# Reading a nanobody interface, one swap at a time

The target is a toxin of the RelE/ParE family, from a type II toxin-antitoxin system in a Hyphomicrobiales bacterium. In such systems, a partner antitoxin normally holds the toxin in check. The sequence shown may be only one domain of the protein.

Target sequence: MKVVLHPGVRSDLESILEWLASERPAAIEPLLRHIDEAIARLSAWPGVAPPVEFGSDIRVVALTRHPYRIFYRVARDAIQILHIRHTSRAPWEGGR

The binder is a nanobody, a single antibody domain that reaches its target mainly through three loops, CDR1, CDR2 and CDR3. Residues are numbered sequentially along each chain as shown, not by an antibody scheme.

Starting binder sequence: QVQLQESGGGLVQAGGSLRLSCAASGTIFRVAIMGWYRQAPGKEREFVAAIRRLVSTDYADSVKGRFTISRDNAKNTVYLQMNSLKPEDTAVYYCAVGDGFGLGRIYEAYWGQGTQVTVSS

Co-folded model of the target and the binder:
Amino acid sequence: MKVVLHPGVRSDLESILEWLASERPAAIEPLLRHIDEAIARLSAWPGVAPPVEFGSDIRVVALTRHPYRIFYRVARDAIQILHIRHTSRAPWEGGR
Amino acid sequence: QVQLQESGGGLVQAGGSLRLSCAASGTIFRVAIMGWYRQAPGKEREFVAAIRRLVSTDYADSVKGRFTISRDNAKNTVYLQMNSLKPEDTAVYYCAVGDGFGLGRIYEAYWGQGTQVTVSS
Repeated sequence: MKVVLHPGVRSDLESILEWLASERPAAIEPLLRHIDEAIARLSAWPGVAPPVEFGSDIRVVALTRHPYRIFYRVARDAIQILHIRHTSRAPWEGGR
Repeated sequence: QVQLQESGGGLVQAGGSLRLSCAASGTIFRVAIMGWYRQAPGKEREFVAAIRRLVSTDYADSVKGRFTISRDNAKNTVYLQMNSLKPEDTAVYYCAVGDGFGLGRIYEAYWGQGTQVTVSS
């Protein structure tokens, strides 16, 4: 499936990479690789992760070795990546 | 809006060198990937090299050790130094800028018009 990045992803990445460059620079390359691999899996298997809540069209997948989650939506012909957020950040409030 | 202009292509003998340039105009966000892709006749466009403006570089296995990507942030320009060129490097080389995580995948890219590189044996 086609992958589309929502504008919020760019802002998320800017914040994440700036913080890691200061605090844990060695984690940058592994994180980027694992995000890329996770998105590739979502492109192949769009329904692999559960909705954030019953009836929501927003799904969440946690990265295995990083404290980050990918929020996404399955559209007709594309996977829309909505946000990449740290697990300790405020919960997603829903897609409406 | 970003506009990209490639230059530096041409005809060269095998073993020779070329330096490609990609000048970007317009706004480029801080975490943008800028990269080079190539397309030979009858083949799909393939990744060659990429650089993220803040952090790192990556290369296709087929060009590692022969090609070097670099940047001049003051000029919004990315360079591809191509050494030890082989006939299989013959292609149209495209510059791109866009979003991404791993350097080999680029999303929502703006593309240049391309510059021809021809390597004769």

Everything said here about structure and binding was computed; none of it was measured in a laboratory.

The site on the target is built mostly from helices, with a strand edge alongside. Its middle is greasy: Leu5, Val9, Leu13, Leu17, Leu32, Ile35, Ile39 and Ile84. Charged residues are scattered around it, including Arg10, Glu14, Glu18, Glu29 and Asp36.

In the starting model, the binder's Phe101 in CDR3 sat in that greasy middle, and its neighbor Tyr107 lay against the target's Val3 and Leu5. Binder Asp99 paired with target Arg10, binder Arg105 with target Asp36, and binder Arg30 in CDR1 with target Glu18. Each variant below changed one residue of the running best, which at first was this starting design.

## 1. Glycine 104 to arginine

Replacing glycine 104 with arginine, in CDR3, was predicted to improve binding, and the variant became the running best. Gly104 had no steady contact with the target, and neither did Arg104. The differences lay nearby. The backbone of binder Gly102 gained a hydrogen bond to target Asp36, while Phe101 lost its contact with Asp36 and Arg105 lost its salt bridge to the same residue. With one contact gained and two lost, the model does not show where the benefit came from.

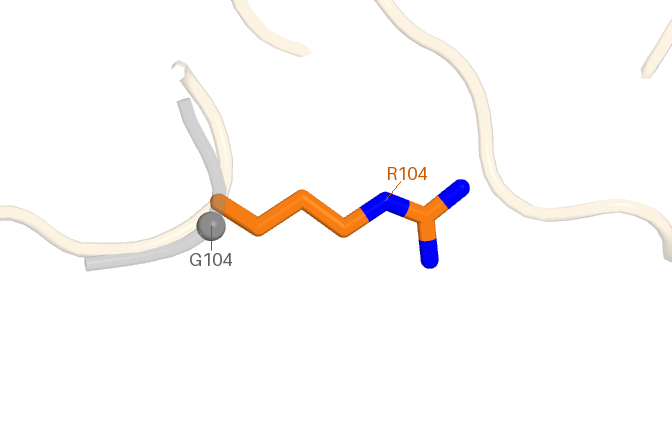
Glycine 104 (gray) to arginine (orange) on the binder, with no target residue close enough to be drawn in blue. Only one of the repeated predictions is pictured each time, with dashes for its possible hydrogen bonds; only those that persist from model to model count as bonds in the text.

## 2. Leucine 54 to tryptophan

Changing leucine 54 to tryptophan, in CDR2, was predicted to be harmless but no better, so the running best stayed as it was. Leu54 had rested against target Leu17. The much larger Trp54 only grazed Leu17 and Ala21, although binder Ser56 picked up a hydrogen bond to target Glu29. A likely reading is that the ring's extra surface counted for little because it was not firmly seated.

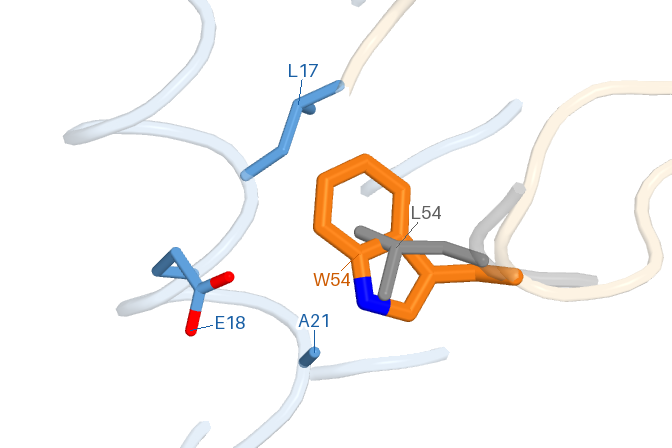
Leucine 54 to tryptophan on the binder, near target residues Leu17, Glu18 and Ala21.

## 3. Phenylalanine 29 to serine

With phenylalanine 29 in CDR1 turned into serine, predicted affinity was higher, and this variant was carried forward. Phe29 had lain against target Arg10. Ser29, far smaller, made only light contact with Arg10 and Glu14. Elsewhere, binder Tyr107 gained a hydrogen bond to target Asp36 and contact with Ile39, and binder Glu108 formed a salt bridge with target Lys2. A small polar residue probably suits this charged spot better than a greasy ring does, though the new CDR3 contacts may also have contributed.

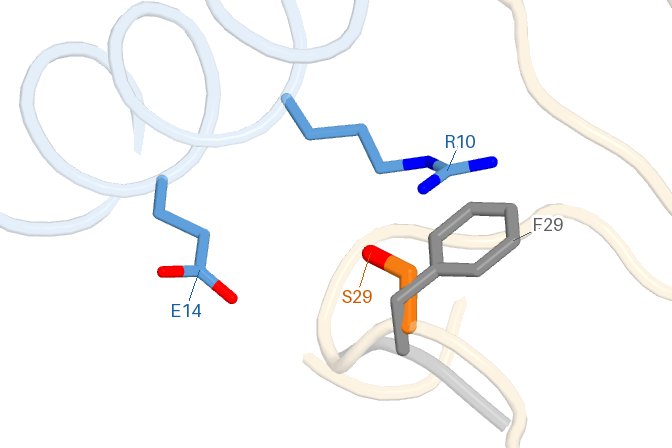
Phenylalanine 29 to serine on the binder, near target residues Arg10 and Glu14.

## 4. Tyrosine 107 to leucine

Tyrosine 107 to leucine, in CDR3, brought a large predicted loss, and the running best was kept. Leu107 still lay against target Val3 and Leu5, but the contact with Ile39 and the hydrogen bond to Asp36 were gone. So was the salt bridge between binder Glu108 and target Lys2. Binder Phe101 and Arg105 both regained contact with Asp36, which evidently did not make up the difference. Leucine is greasy enough for Val3 and Leu5, but it has neither an aromatic ring nor a hydroxyl group, and that is the probable cause.

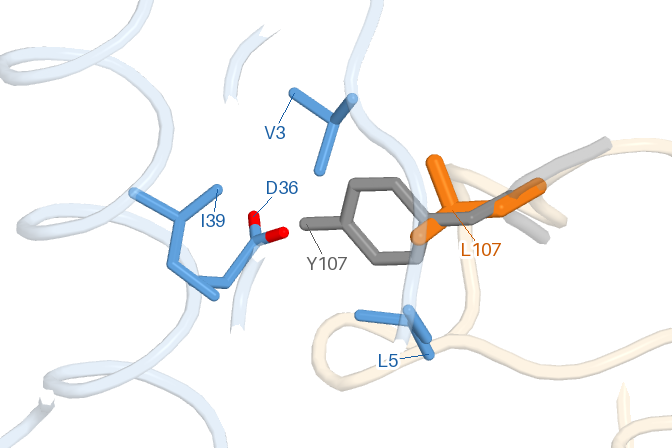
Tyrosine 107 to leucine on the binder, near target residues Val3, Leu5, Asp36 and Ile39.

## 5. Leucine 54 to tryptophan, with serine at 29

The same swap at position 54 was made again, now in a binder carrying Ser29 in place of Phe29. This time it was predicted to be advantageous, and it joined the running best. Trp54 settled against target Leu17, Glu18 and Ala21, where Leu54 had reached only Leu17. Binder Val31 also gained contact with Leu17, and Ser56 a hydrogen bond to Glu29, while Tyr107 lost its contact with Ile39. The broad ring seems to have paid off here because it was properly seated, a reminder that a swap's value can depend on the residues around it.

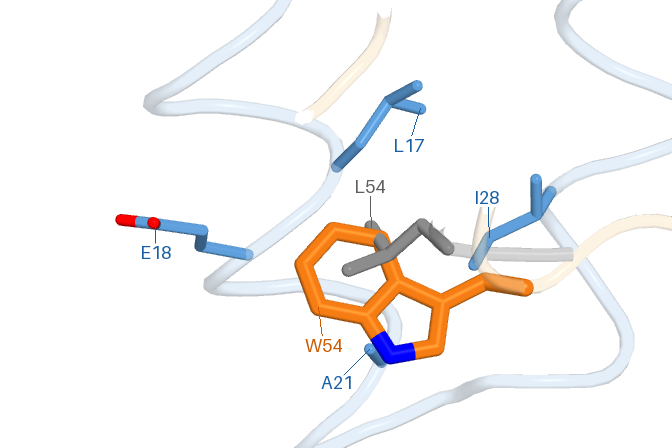
Leucine 54 to tryptophan on the binder, with the old binder laid onto the new pose, near target residues Leu17, Glu18, Ala21 and Ile28.

## 6. Phenylalanine 101 to alanine

Cutting phenylalanine 101 in CDR3 back to alanine was predicted to be severely damaging, and the running best did not change. Phe101 had touched seven greasy target residues: Leu5, Val9, Leu13, Leu32, Ile35, Ile39 and Ile84. With alanine there, the model could not place the binder reliably, so no new contacts can be read from it. Alanine is probably too small to fill the space the ring had occupied.

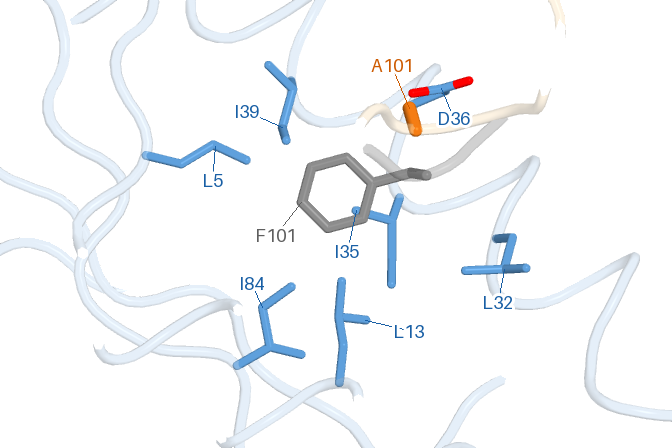
Phenylalanine 101 to alanine on the binder, with the variant laid onto the earlier design's pose, near target residues Leu5, Leu13, Leu32, Ile35, Asp36, Ile39 and Ile84.

## 7. Valine 31 to serine

Valine 31 to serine, in CDR1, gave a predicted loss, and the swap was dropped. Val31 had nestled against target Leu13, Glu14 and Leu17; Ser31 stayed near all three but touched them only lightly. The backbone of binder Arg30 gained a hydrogen bond to Glu14, without rescuing the variant. Serine is smaller and more polar than valine, so it likely offered less to the two leucines.

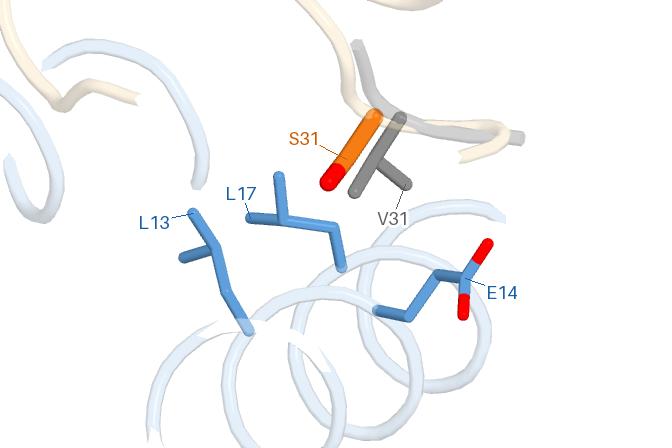
Valine 31 to serine on the binder, near target residues Leu13, Glu14 and Leu17.

## 8. Arginine 30 to tyrosine

Exchanging arginine 30 for tyrosine, also in CDR1, was predicted to impair binding, and the running best stood. Arg30 had formed a salt bridge with target Glu18. Tyr30 lost it and merely skimmed Glu14. In CDR2, Trp54 lost its contacts with Glu18 and Ala21, and Ser56 its hydrogen bond to Glu29. Small gains appeared in CDR3, where Tyr107 touched Ile39 and Glu108 touched Val4. Tyrosine carries no positive charge to answer Glu18, which plausibly explains at least part of the drop.

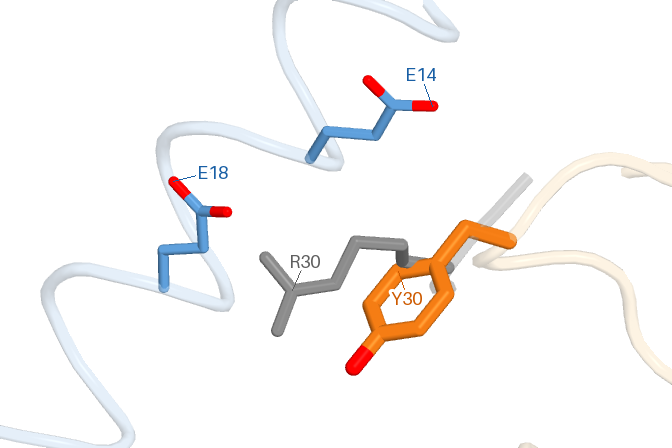
Arginine 30 to tyrosine on the binder, near target residues Glu14 and Glu18.

## 9. Phenylalanine 101 to leucine

Putting leucine at position 101 was predicted to be very harmful, and the variant was set aside. Leu101 kept contact with target Leu5, Leu13, Ile35 and Ile39 but lost Val9, Leu32 and Ile84. Leucine is greasy, like phenylalanine, so greasiness alone does not appear to be enough here. The ring's larger flat surface probably matters too.

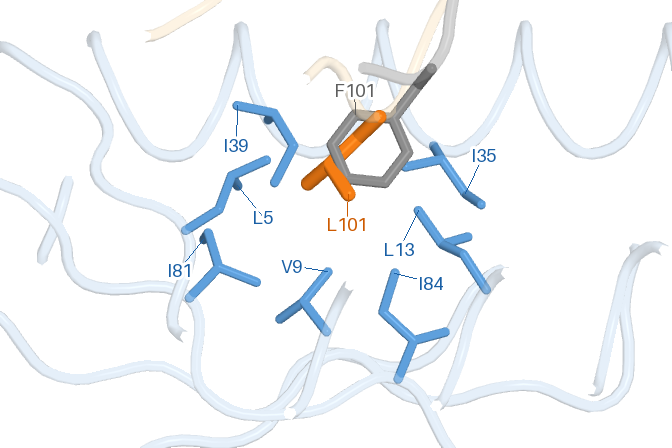
Phenylalanine 101 to leucine on the binder, near target residues Leu5, Val9, Leu13, Ile35, Ile39, Ile81 and Ile84.

## 10. Tyrosine 107 to arginine

Predicted affinity was much lower when tyrosine 107 became arginine, and the running best held its place. In that design Tyr107 lay against target Val3 and Leu5. The model found no trustworthy placement for the arginine variant, so its contacts cannot be compared. A charged side chain is a poor match for two greasy residues, which may be the reason.

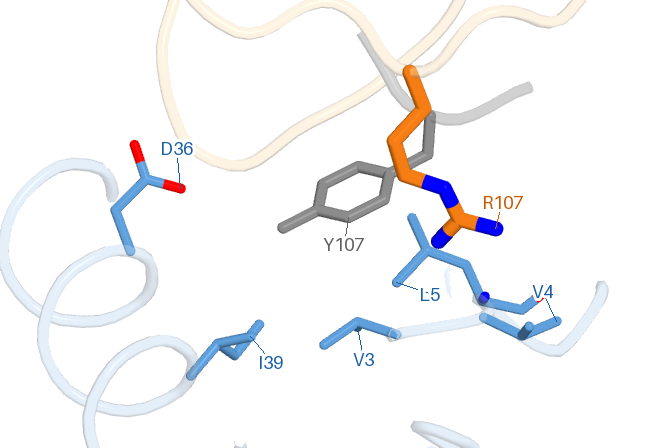
Tyrosine 107 to arginine on the binder, with the variant laid onto the earlier design's pose, near target residues Val3, Val4, Leu5, Asp36 and Ile39.

## 11. Arginine 52 to tyrosine

Arginine 52 to tyrosine, in CDR2, was predicted to be strongly damaging, so it was not kept. On paper the swap added contact: Arg52 had only brushed target Leu13 and Leu32, whereas Tyr52 lay firmly against Leu32. Binder Arg105 also formed a salt bridge with Asp36. Meanwhile Val31 moved its contact from Leu17 to Arg10, and Asp99 no longer packed against Arg10. These shifts do not account for so large a drop.

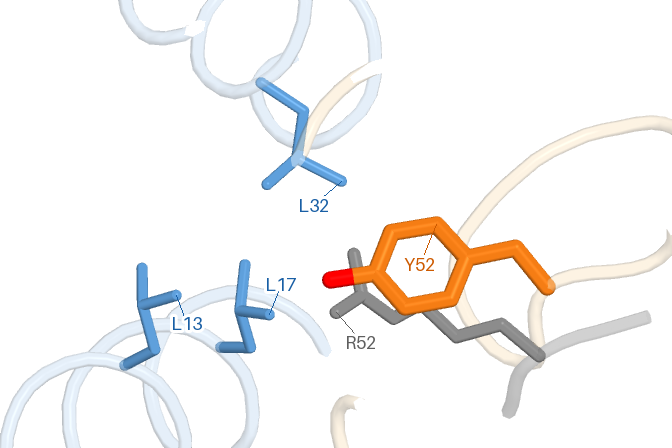
Arginine 52 to tyrosine on the binder, near target residues Leu13, Leu17 and Leu32.

## 12. Tryptophan 54 to methionine

With methionine replacing tryptophan 54, the result was a predicted loss, and tryptophan stayed. Met54 held on to target Leu17 but gave up Glu18 and Ala21. Binder Asp99 also lost its packing against Arg10. Methionine is greasy but slimmer than tryptophan and has no ring, so it probably covered less of this helix surface.

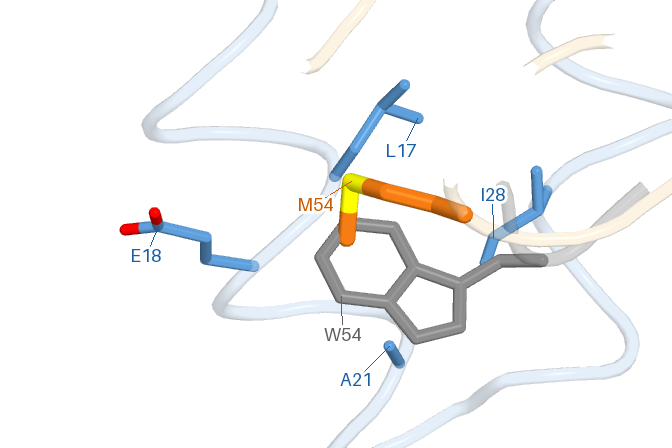
Tryptophan 54 to methionine on the binder, near target residues Leu17, Glu18, Ala21 and Ile28.

## 13. Serine 29 to aspartate

Serine 29 to aspartate was predicted to be highly detrimental, and the running best was unchanged. By this stage Ser29 was resting against target Arg10 and hydrogen bonding to Glu14. Asp29 just grazed Arg10 and lost the bond to Glu14, while Val31 let go of Leu13 and Leu17. Aspartate might have been expected to like Arg10, but its negative charge probably sat badly near Glu14.

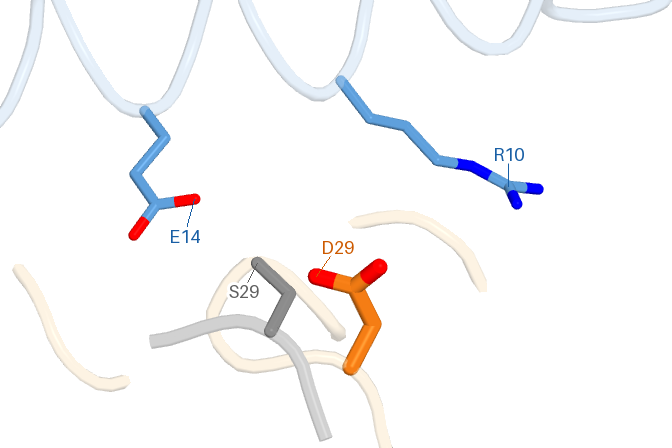
Serine 29 to aspartate on the binder, near target residues Arg10 and Glu14.

## 14. Glycine 100 to alanine

Adding a single methyl group, by turning glycine 100 in CDR3 into alanine, produced a large predicted loss, and glycine was retained. Gly100 had made only slight contact with target Leu13, and Ala100 made none that lasted. Farther off, Trp54 lost Glu18 and Ala21, while binder Arg52 gained a salt bridge with Glu29. Glycine can adopt backbone shapes that alanine cannot, so the loop may have needed that freedom.

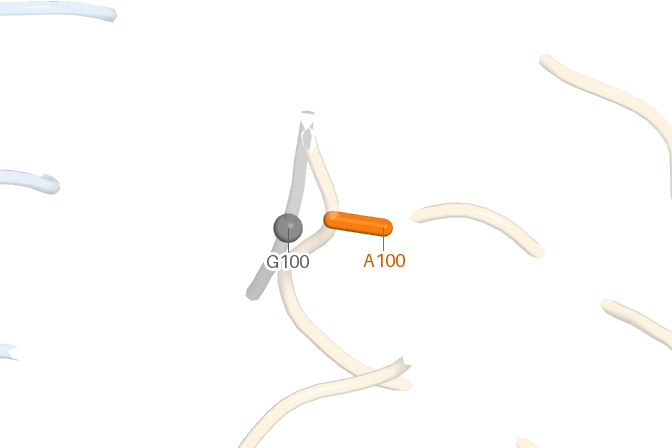
Glycine 100 to alanine on the binder, with no target residue close enough to be drawn.

## 15. Glutamate 108 to tyrosine

Glutamate 108 to tyrosine, in CDR3, was predicted to weaken binding greatly, and it was not carried forward. Glu108 had little to do with the target beyond a light touch on Val4. Tyr108 packed against Leu5, and binder Arg105 gained a salt bridge with Asp36. Both changes look favorable, so the listed contacts leave the loss unexplained.

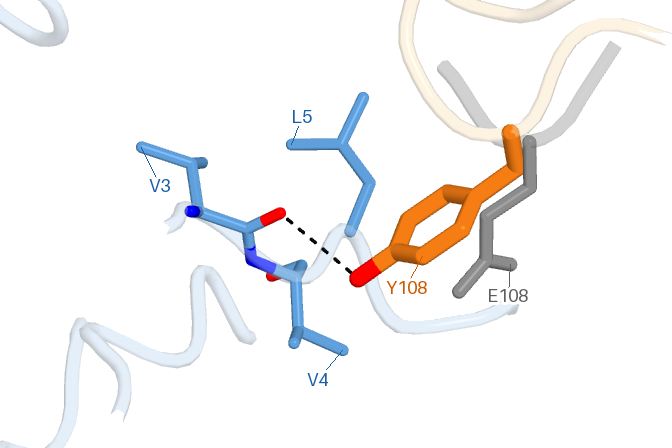
Glutamate 108 to tyrosine on the binder, near target residues Val3, Val4 and Leu5.

## 16. Phenylalanine 101 to lysine

Lysine at position 101 was predicted to be severely harmful, and phenylalanine remained. The model again failed to settle on a dependable pose, so there were no new contacts to weigh against the seven that Phe101 had made. Lysine is long enough to reach the target, but its positive charge is most likely unwelcome among so many greasy side chains.

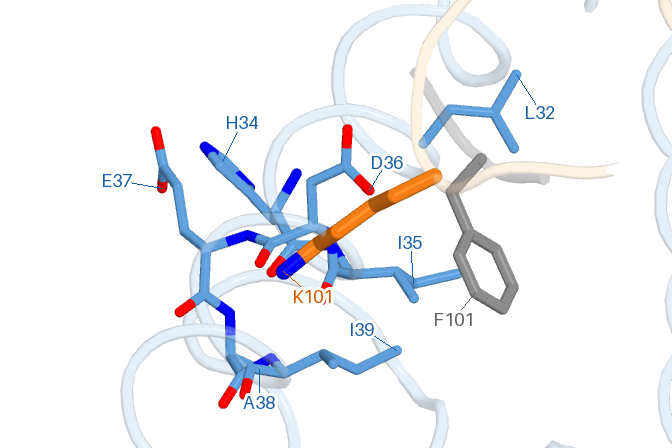
Phenylalanine 101 to lysine on the binder, with the variant laid onto the earlier design's pose, near target residues Leu32, His34, Ile35, Asp36, Glu37, Ala38 and Ile39.

## 17. Phenylalanine 101 to isoleucine

Isoleucine at position 101 also gave a large predicted loss, and the running best was kept. Ile101 preserved six of the seven contacts, missing only target Leu32. Binder Leu103 then took up contact with Leu32, and its backbone formed hydrogen bonds to Leu32 and Asp36, while Val31 lost Leu17. A tally of contacts would have called this nearly even. The missing aromatic ring is the likeliest culprit.

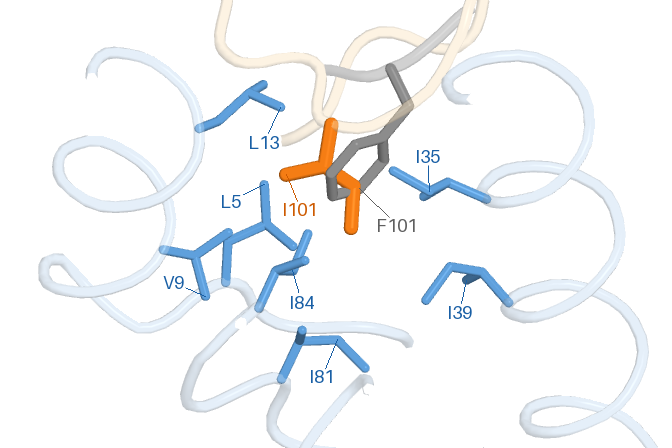
Phenylalanine 101 to isoleucine on the binder, near target residues Leu5, Val9, Leu13, Ile35, Ile39, Ile81 and Ile84.

## The best design

The best design overall carried three swaps: glycine 104 to arginine, phenylalanine 29 to serine, and leucine 54 to tryptophan. Its predicted affinity was far higher than the starting design's, and the model placed its interface with confidence.

Final binder sequence: QVQLQESGGGLVQAGGSLRLSCAASGTISRVAIMGWYRQAPGKEREFVAAIRRWVSTDYADSVKGRFTISRDNAKNTVYLQMNSLKPEDTAVYYCAVGDGFGLRRIYEAYWGQGTQVTVSS

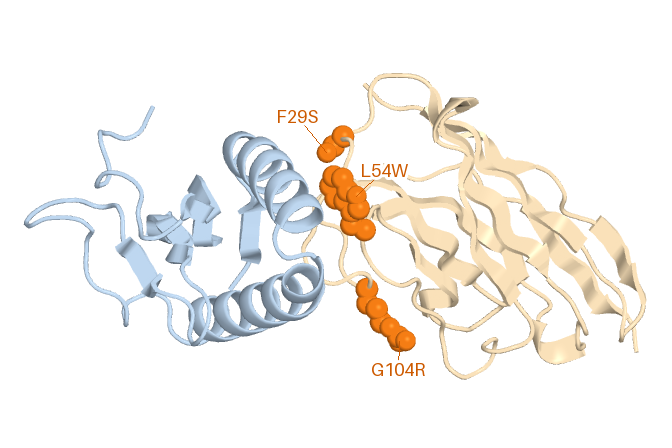
The whole final complex, with the target in pale blue, the binder in pale orange, and the side chains that differ from the start as orange spheres.

## What this target wants from a binder

The predictions favor a large aromatic side chain at the center. Phenylalanine at 101 filled the greasy pocket lined by Leu5, Leu13, Ile35 and Ile39, and alanine, leucine, isoleucine and lysine all cost a great deal there. Tyrosine at 107 served the strand edge at Val3 and Leu5; neither a greasy leucine nor a charged arginine could stand in for it.

Along the helix bearing Leu17, Glu18 and Ala21, they favor a broad tryptophan at 54, provided it is well seated: it helped only once serine was at 29. Valine at 31 supplied greasy contact beside it, and arginine at 30 supplied a positive charge for Glu18. At 29, near both Arg10 and Glu14, small and polar did better than either a greasy ring or a negative charge.

Some positions call for caution without a clear reason. Arginine at 104 helped without touching the target, and Arg52 and Glu108 touched it only lightly, yet replacing either with tyrosine was predicted to be very costly. Gly100 is also best left alone, perhaps for the sake of the loop's shape.

The things to avoid are shrinking or charging the central ring, and judging a swap by its new contacts alone. The salt bridge between binder Arg105 and target Asp36, for example, reappeared in several variants that lost ground.